Side chains at the interface of an antibody Fv and a conjugative element protein

The surface we are looking at is mostly helical, with small and branched nonpolar side chains set among charged and polar ones. It belongs to a TIGR03757 family integrating conjugative element protein from Pseudomonadota, and an antibody Fv covers it. All structures and binding effects here are computed, not measured.

The target sequence is: MLVVTDSRHPVQAPAGVRIIELDQATRIEVELAAHLPADPQQAAALVRQRLHDGGEALQRRIGHAYQGVADAWGLGIAKIPAVVVDRRYVVYGEPDVPRAVARINAYRSTQP

The starting Fv is: VH: QVQLQQPGAELVKPGASVKLSCKASGYTFTHYNIHWVKQRPGHGLEWIGEIMLPFGLANYNEKIQKKATLTADKSSSTAFMQLSSLTSEDSAVYYCARAFKYPYMDVWGAGTTVTVSS VL: DILLTQSPAILSVSPGERVSFSCRASQSVGNDLHWYQQRTNGSPRLLIKYASRLESGIPSRFSGSGSGTDFTLSINSVESEDIANYYCQQSRSTPYTFGSGTKLEIK

Here is the predicted structure of the unmutated complex.
């Protein structure tokens, strides 16, 4: 199960649920570019230092952000928020993730 | 497929300038950085600099004489390196190479051979 | 500048043998050390990133190890297509630098 959203569409999800935030890559870039000096060489050096200082945690955060965009595109997600179960059942527009799952489960119980 | 296309050769006169192109295809150009690397026979590989497209910033090797200016045209997905005041020491193969956020290059162009000759 | 010293300059081995390439940095680079292959008349190709992480699409016979100042690239069973020059590159500090290379020859 996974949830696709962004920072402007908060969701209520249990711990351990994978949440893809489609704007996370842009938000990371804004953080890296915060308060840069006017000199371009010093600005570039500071961005490089911030990337380094973030260590493996930042590397993973960047990787998840861009992988999340690719995964959402591969699933054909048309709107956000989206709750996806088994890569095939989707509920759009329901920010309460347990409620979205309950709707999916009710739909599935009507299937052969 | 991801590709960086470079012209094969440039012949230039001493004292002139040349603008080398690197046309990207098969990926989102503005999400990646472009590095430039010089290779002369017997001198190995030398990092010239990078353009950090997500940030619009260029970063140069400060340990060598500045001859390079790095630019990009987002609409044509093309990176450029202009080399000025050319001498015979500038005769080399020049590679462009792609890197994501960190400075290791996962895709390389075929290189442009620059020959500076009278 | 961080100097990367590669040894030996030439490795000559038979097909199927294990080979190791050495890269020594003049100061610690942590794990910010990467390996490239360059075949004759070709451009560099990324093999290993961050000392030990295999790049996608690179055969599993390639591996990397080390940290700090001493790094090793290994091929556990050399194939004829592995004839190339091999370079290490550090990304710890600018200017980013490359080693002098080791040429792999197949007997």
């Amino acid at each position: 199960m996974l949830v696709v959203t962004d920072s402007r569409h908060p969701v209520q999800a249990p711990a351990g649920v994978r949440i893809i935030e489609l704007d996370q890559a842009t938000r990371i870039e804004v953080e890296l570019a915060a308060h840069l000096p006017a000199d371009p060489q010093q600005a570039a050096a500071l961005v490089r230092q911030r990337l380094h200082d973030g260590g493996e945690a930042l590397q993973r955060r960047i990787g998840h952000a861009y992988q999340g965009v690719a995964d959402a595109w591969g699933l054909g997600i048309a709107k956000i928020p989206a709750v996806v179960v088994d890569r095939r059942y989707v509920v759009y527009g329901e920010p309460d993730v347990p409620r979205a799952v309950a709707r999916i489960n009710a739909y599935r119980s009507t299937q052969p | 497929q991801v590709q960086l296309q470079q012209p094969g050769a440039e012949l230039v006169k001493p004292g002139a300038s040349v603008k080398l192109s690197c046309k990207a295809s098969g990926y989102t150009f503005t999400h990646y950085n472009i590095h430039w690397v010089k290779q002369r026979p017997g001198h190995g590989l030398e990092w010239i600099g990078e353009i950090m497209l997500p940030f619009g910033l260029a970063n140069y090797n400060e340990k060598i004489q500045k001859k390079a200016t790095l630019t990009a045209d987002k609409s044509s997905s093309t990176a450029f390196m202009q080399l000025s005041s050319l001498t015979s020491e500038d005769s080399a193969v020049y590679y462009c190479a792609r890197a994501f956020k960190y400075p290791y290059m996962d895709v390389w162009g075929a290189g442009t051979t620059v020959t500076v000759s009278s | 500048d961080i100097l990367l010293t590669q040894s030996p300059a030439i490795l000559s081995v038979s097909p199927g043998e294990r080979v190791s390439f050495s890269c020594r940095a003049s100061q610690s680079v942590g794990n910010d050390l990467h390996w490239y292959q360059q075949r004759t008349n070709g451009s560099p190709r990324l093999l290993i990133k961050y000392a030990s992480r295999l790049e996608s699409g690179i055969p599993s016979r390639f591996s990397g190890s080390g940290s700090g100042t001493d790094f090793t690239l290994s091929i556990n069973s050399v194939e004829s297509e592995d004839i190339a020059n091999y370079y290490c590159q550090q990304s710890r500090s600018t200017p980013y630098t490359f080693g002098s290379g080791t040429k792999l020859e197949i007997k």

Numbering runs sequentially along each chain and follows no antibody scheme. Binder residues carry VH or VL, and all others are the target's. At the start, VH CDR-H2 lies against the stretch from E29 to V47, CDR-H3 reaches from R48 to Y66, and VL meets H52, E56 and Q59. VH E50 and VL Y96 both engage R48. Each variant is made from the current lead and compared with it.

We begin with VH N33Q and VH F55M, which are predicted to weaken affinity greatly. VH N33 only grazes R48, while the VH F55 ring rests against E29, L32, A33 and V47. The variant cannot be placed reliably, so we have no new contacts to read. A flexible methionine may fill the ring's space poorly, but the longer glutamine could also be responsible.

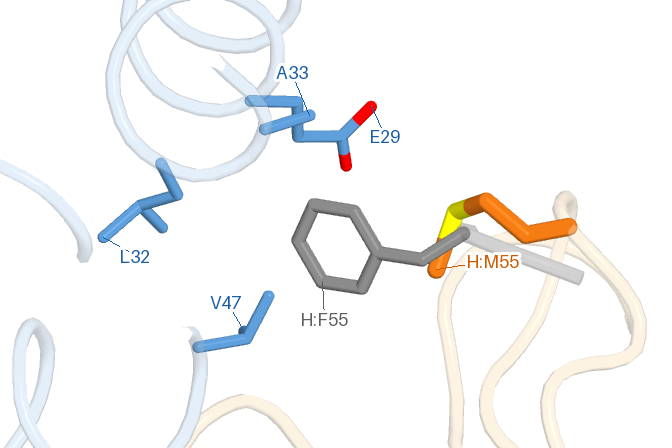
VH F55M laid onto the earlier pose near target E29, L32, A33 and V47, with the old side chain gray, the new one orange and target residues blue. Only one of the repeated predictions is pictured each time, with dashes for its possible hydrogen bonds; only those that persist from model to model count as bonds in the text.

What VH L57R, VH F100W and VL D32N produce is much weaker predicted binding. In the lead, VH L57 covers P40, A43 and A44, VH F100 lies against I62 and Y66, and VL D32 brushes H52. No dependable complex emerges. Arginine brings a charge to a small nonpolar patch, a plausible cost that we cannot separate from the other replacements.

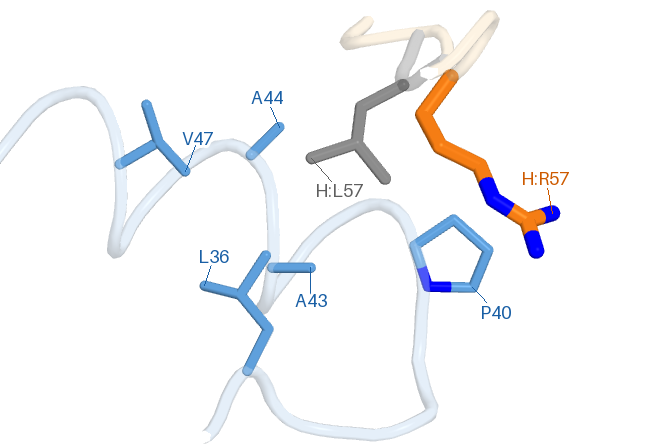
VH L57R laid onto the earlier pose, with target L36, P40, A43, A44 and V47.

The modeling suggests that VH L57K, VH F100W and VL Y50W loosen binding severely. VL Y50 had rested against Q59, and again the new pose is uncertain. This variant and the previous one share a positive charge at VH 57 and a larger ring at VH 100, so either feature could be the trouble.

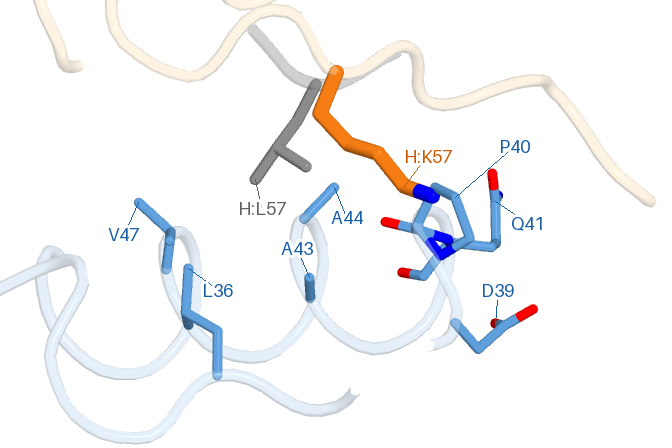
VH L57K laid onto the earlier pose, with target residues including P40, A43, A44 and V47.

Now take VH M52V and VH L57F: predicted affinity falls sharply. VH M52 reaches A44 and V47, beside the patch under VH L57, and the variant finds no convincing placement. Shortening one side chain while enlarging its neighbor may spoil the fit, even though both stay nonpolar. The starting design remains the lead.

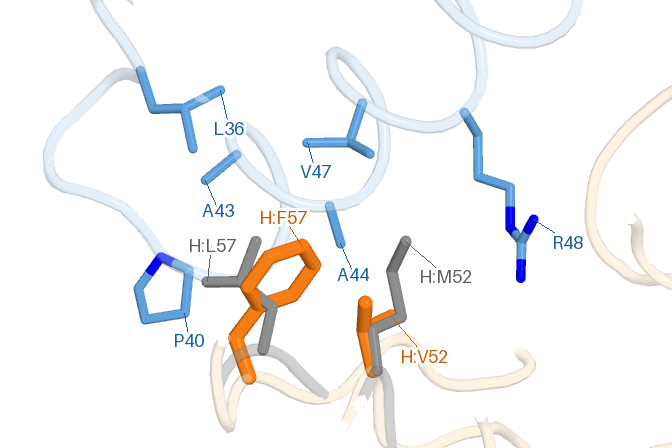
VH L57F and VH M52V laid onto the earlier pose, with target P40, A43, A44, V47 and R48.

What VH K101W gives is essentially unaltered predicted binding. The lysine forms a salt bridge with E29 and a hydrogen bond with Y66. Tryptophan gives these up, keeps the backbone hydrogen bond to R48, and spreads across I28, E29, L32, L51, I62 and Y66. VL R53 also loses its links to E56 and Q59. Added burial seems to offset the lost polar contacts, and we keep the lead.

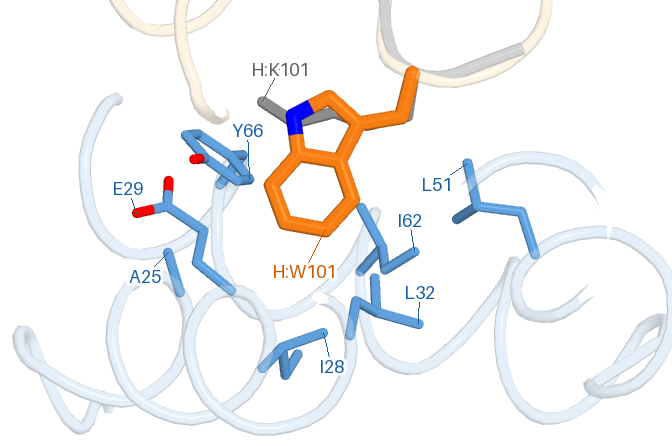
VH K101W with target I28, E29, L32, L51, I62 and Y66.

The modeled complex suggests that VH F100I with VL Y96L loosens binding. Isoleucine still touches I62 but misses Y66, and leucine cannot make the tyrosine's hydrogen bond to R48. VH K101 also loses its bonds to E29 and R48, and VH N59 its bond to Q41. Either lost ring could contribute, and the pair is dropped.

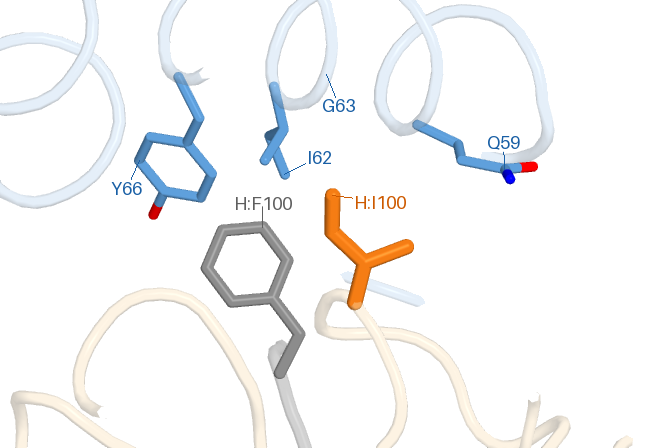
VH F100I with target Q59, I62, G63 and Y66.

Next come VH F55W and VL P95T, which improve predicted affinity. Tryptophan retains E29, L32 and V47, exchanges A33 for L51, and hydrogen bonds to the E29 backbone, something phenylalanine's ring cannot do. VH L57 gains V47, although VH N59 disengages and the VH K101 salt bridge goes. VL 95 has no lasting target contact either way, so tryptophan is the likelier cause, though it is not tested alone. Both replacements enter the current lead.

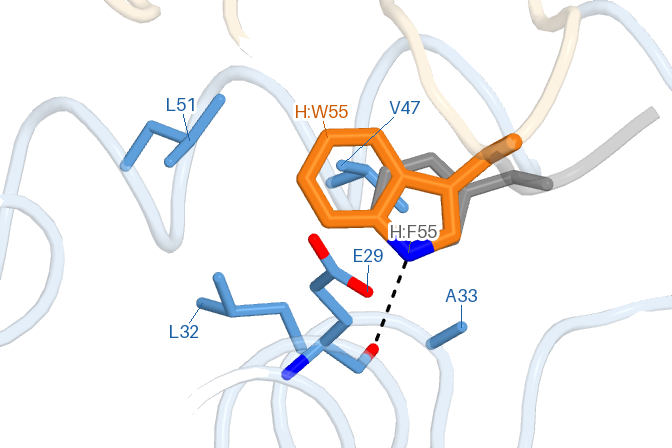
VH F55W with target E29, L32, A33, V47 and L51.

What VH H31F, VH K101W and VL R92E yield is far weaker predicted binding. VH 31 still meets Y66, the tryptophan covers the same patch as before, and VL 92 still hydrogen bonds to H52. VH L57 loses V47, while bonds to Q41 return. These contacts do not explain so large a drop. The charge reversal at VL 92 is one untested possibility.

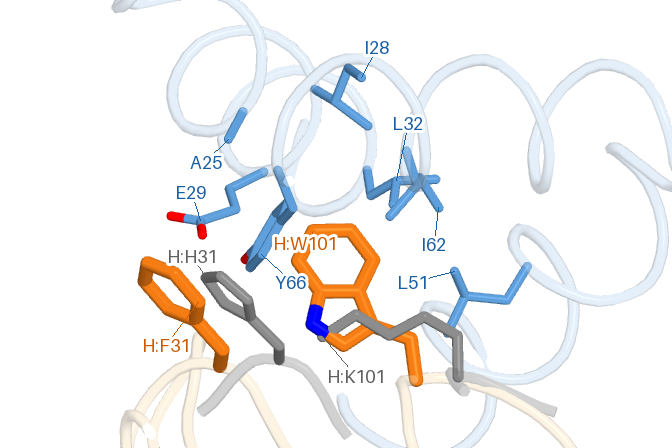
VH K101W and VH H31F with target I28, E29, L32, L51, I62 and Y66.

The model suggests that VL S93T and VL T94E loosen binding. VL T94 sits against R48 and Q49, whereas glutamate only skims A45 and R48, with no salt bridge. The new threonine at VL 93 scarcely reaches R48, and VH contacts with V47 and H52 are lost. An acid near an arginine apparently needs the right geometry to be useful. The lead stands.

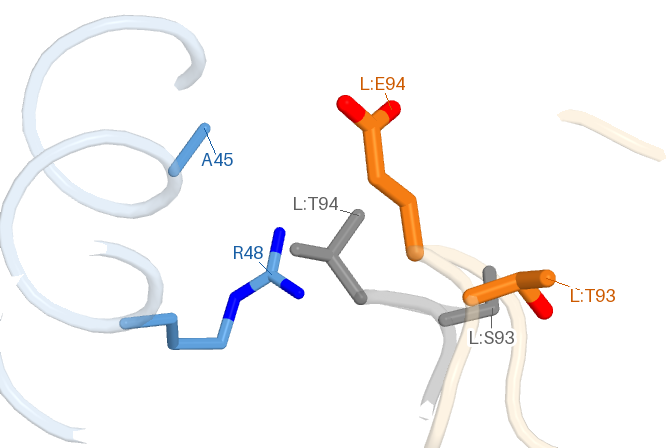
VL T94E and VL S93T near target A45 and R48, with the old binder laid onto the new pose.

Consider VH Y102L on its own: it improves predicted affinity. Tyrosine lies against R48, L51, H52 and Q59. Leucine sits against G55, E56 and Q59 and preserves the backbone hydrogen bond to Q59. VH K101 and VH Y104 now also bond to Q59, and VH P103 meets H52. The smaller side chain may let the loop settle more comfortably, and we carry it forward.

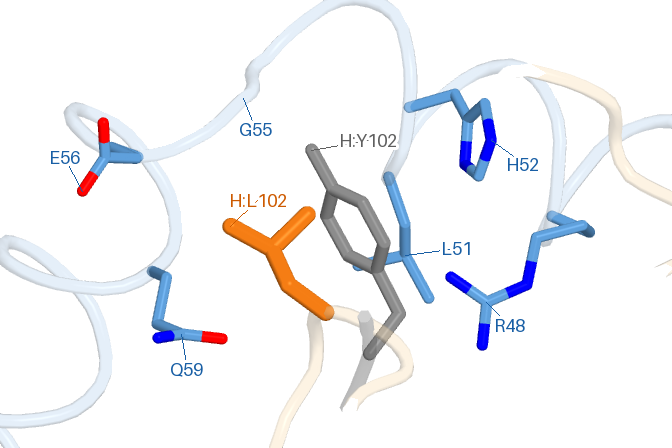
VH Y102L with target R48, L51, H52, G55, E56 and Q59.

What VH N33D, VH K101W and VH Y104L produce is tighter predicted binding. Aspartate turns a glancing contact with R48 into a salt bridge. Tryptophan extends beyond L51 and I62 to I28, E29, L32 and L58. VH L104 leaves the target, giving up the tyrosine's bond to Q59. Since VH K101W was neutral earlier, the salt bridge is an attractive explanation, but the background has changed and nothing isolates it. All three join the lead.

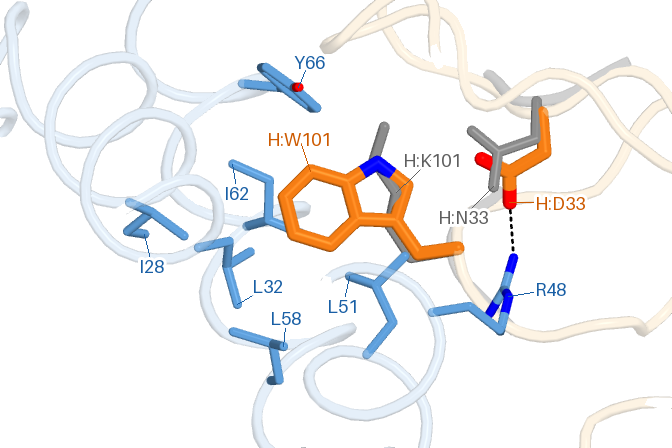
VH K101W and VH N33D with target I28, L32, R48, L51, L58, I62 and Y66.

The modeled complex suggests that VH H31W leaves binding about where it is. Histidine touches Y66, tryptophan adds V69, and VH W101 also comes against Y66. Extra contact at this edge seems to buy little, so histidine stays.

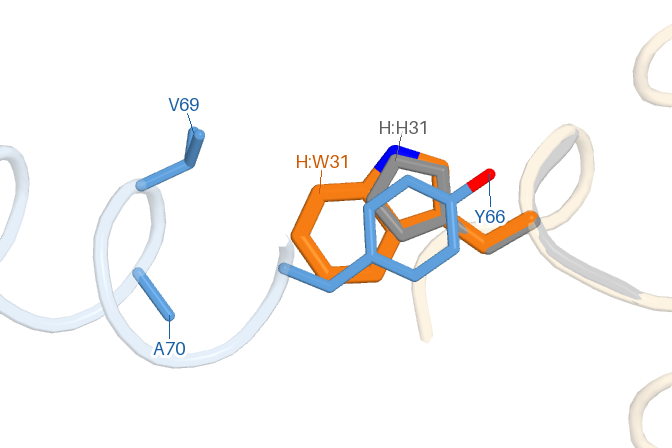
VH H31W with target Y66, V69 and A70.

Turning to VL S91P and VL Y96D, predicted affinity is about the same. The serine's faint contact with H52 and the tyrosine's hydrogen bond to R48 disappear, and neither new residue holds the target. VL R92 and VL T94 lose contacts too, while VH P103 meets R48. Perhaps VH D33 and VH E50 now satisfy R48 well enough to make the tyrosine dispensable. We keep the lead.

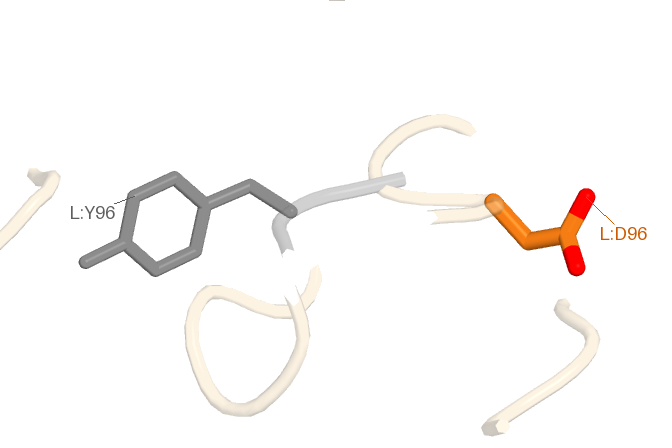
VL Y96D, with the old binder laid onto the new pose and no target residue close enough to draw.

What VH P103L brings is much weaker predicted binding. Proline hardly touches R48, and leucine gains contact with Q59. But VH L102 shifts toward R48, L51 and H52, VH F100 loses Q59, and the VH D33 salt bridge breaks. Proline restricts the backbone, so its value probably lies in holding the loop's shape.

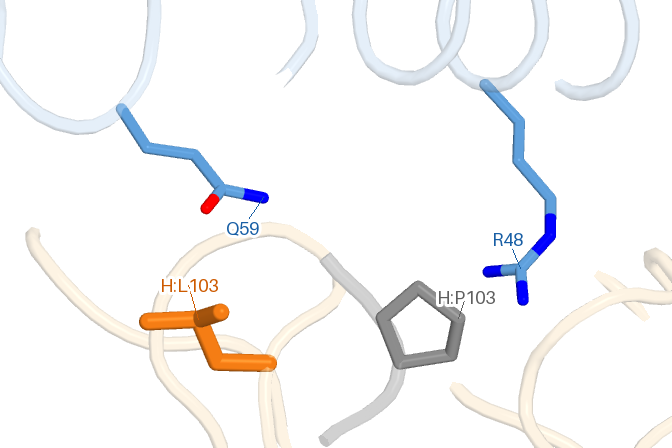
VH P103L with target R48 and Q59.

The modeling suggests that VH E50L, VH M52W and VH L102F loosen binding drastically. They remove an acid paired with R48, enlarge the methionine over A44, V47 and R48, and return a ring to the position beside G55 and Q59. No trustworthy pose results. Lost charge pairing and crowding are both plausible, and we cannot divide the blame.

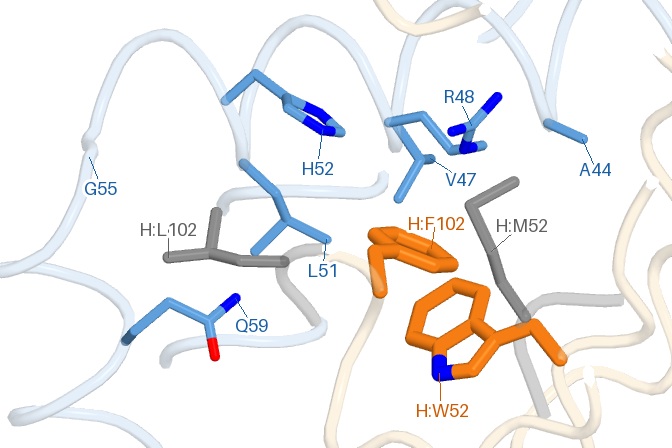
VH L102F and VH M52W with target A44, V47, R48, L51, H52, G55 and Q59.

Now VH W101M: it leaves predicted affinity roughly as is. Methionine gives up I28, E29, L32 and L58 but retains L51, I62 and the backbone hydrogen bond to R48. A long nonpolar side chain reaching those two residues appears sufficient. Tryptophan stays in the lead.

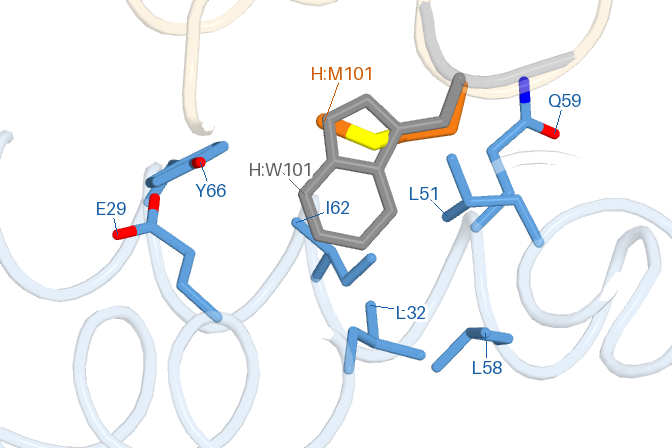
VH W101M with target L32, L51, L58, I62 and Y66.

What VH W101Q gives is weaker predicted binding. The backbone bond to R48 survives, but of the tryptophan's patch only I62 remains in contact. Glutamine is close to methionine in size, so its polar tip and the loss of L51 probably matter. Even the original lysine offered a longer hydrocarbon stretch, and reached L51 in later leads.

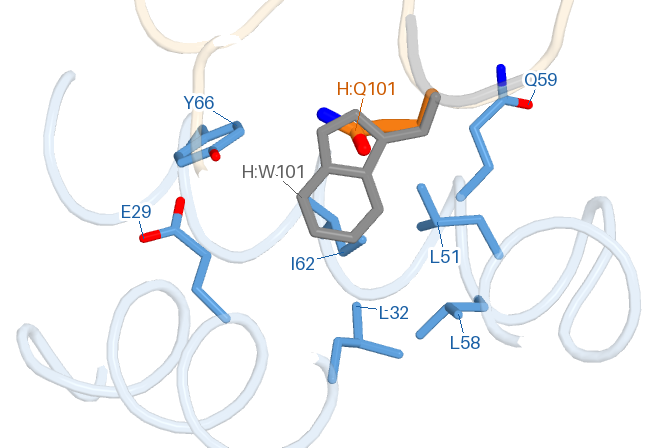
VH W101Q with target L32, L51, L58, I62 and Y66.

The model suggests that VH W55Q, VH N59L and VH F100S loosen binding greatly. VH N59 has only slight contact with A44 and R48, but the two rings cover broad areas, one around L32 and V47 and the other from Q59 to Y66. The variant's position on the target is unresolved. Exchanging both rings for smaller polar groups probably removes too much buried surface.

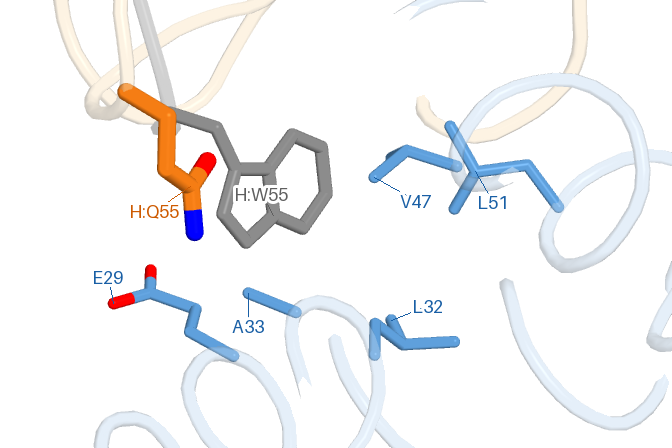
VH W55Q laid onto the earlier pose, with target E29, L32, A33, V47 and L51.

The best design overall therefore carries VH N33D, VH F55W, VH K101W, VH Y102L, VH Y104L and VL P95T. It is predicted to bind far better than the start, with a confidently modeled interface.

Its sequence is: VH: QVQLQQPGAELVKPGASVKLSCKASGYTFTHYDIHWVKQRPGHGLEWIGEIMLPWGLANYNEKIQKKATLTADKSSSTAFMQLSSLTSEDSAVYYCARAFWLPLMDVWGAGTTVTVSS VL: DILLTQSPAILSVSPGERVSFSCRASQSVGNDLHWYQQRTNGSPRLLIKYASRLESGIPSRFSGSGSGTDFTLSINSVESEDIANYYCQQSRSTTYTFGSGTKLEIK

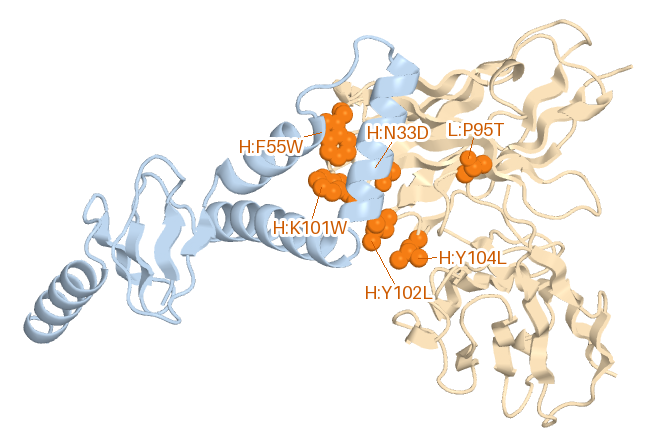
The whole final complex, with the target pale blue, the binder pale orange and side chains that differ from the start as orange spheres.

So what does this target want? The predictions favor nonpolar cover over its helices: tryptophan at VH 55 against L32, V47 and L51, with a hydrogen bond to the E29 backbone, and tryptophan or methionine at VH 101 against L51 and I62. They favor keeping VH M52 and VH L57 over A44 and V47, and VH F100 over I62 and Y66, although these were only replaced in combinations. Around R48, the favored design places acids at VH 33 and VH 50. In CDR-H3, leucine is preferred to tyrosine at VH 102, with proline at VH 103 apparently maintaining the loop. VL adds contacts with H52 and E56, while VH 31 and, in the later background, VL 96 tolerate some change.

The clearest things to avoid, by these predictions, are glutamine at VH 101 and leucine at VH 103. With less certainty, because other replacements came with them, avoid positive charge at VH 57, glutamate at VL 92 or VL 94, loss of the acid at VH 50, and loss of the rings at VH 55 and VH 100.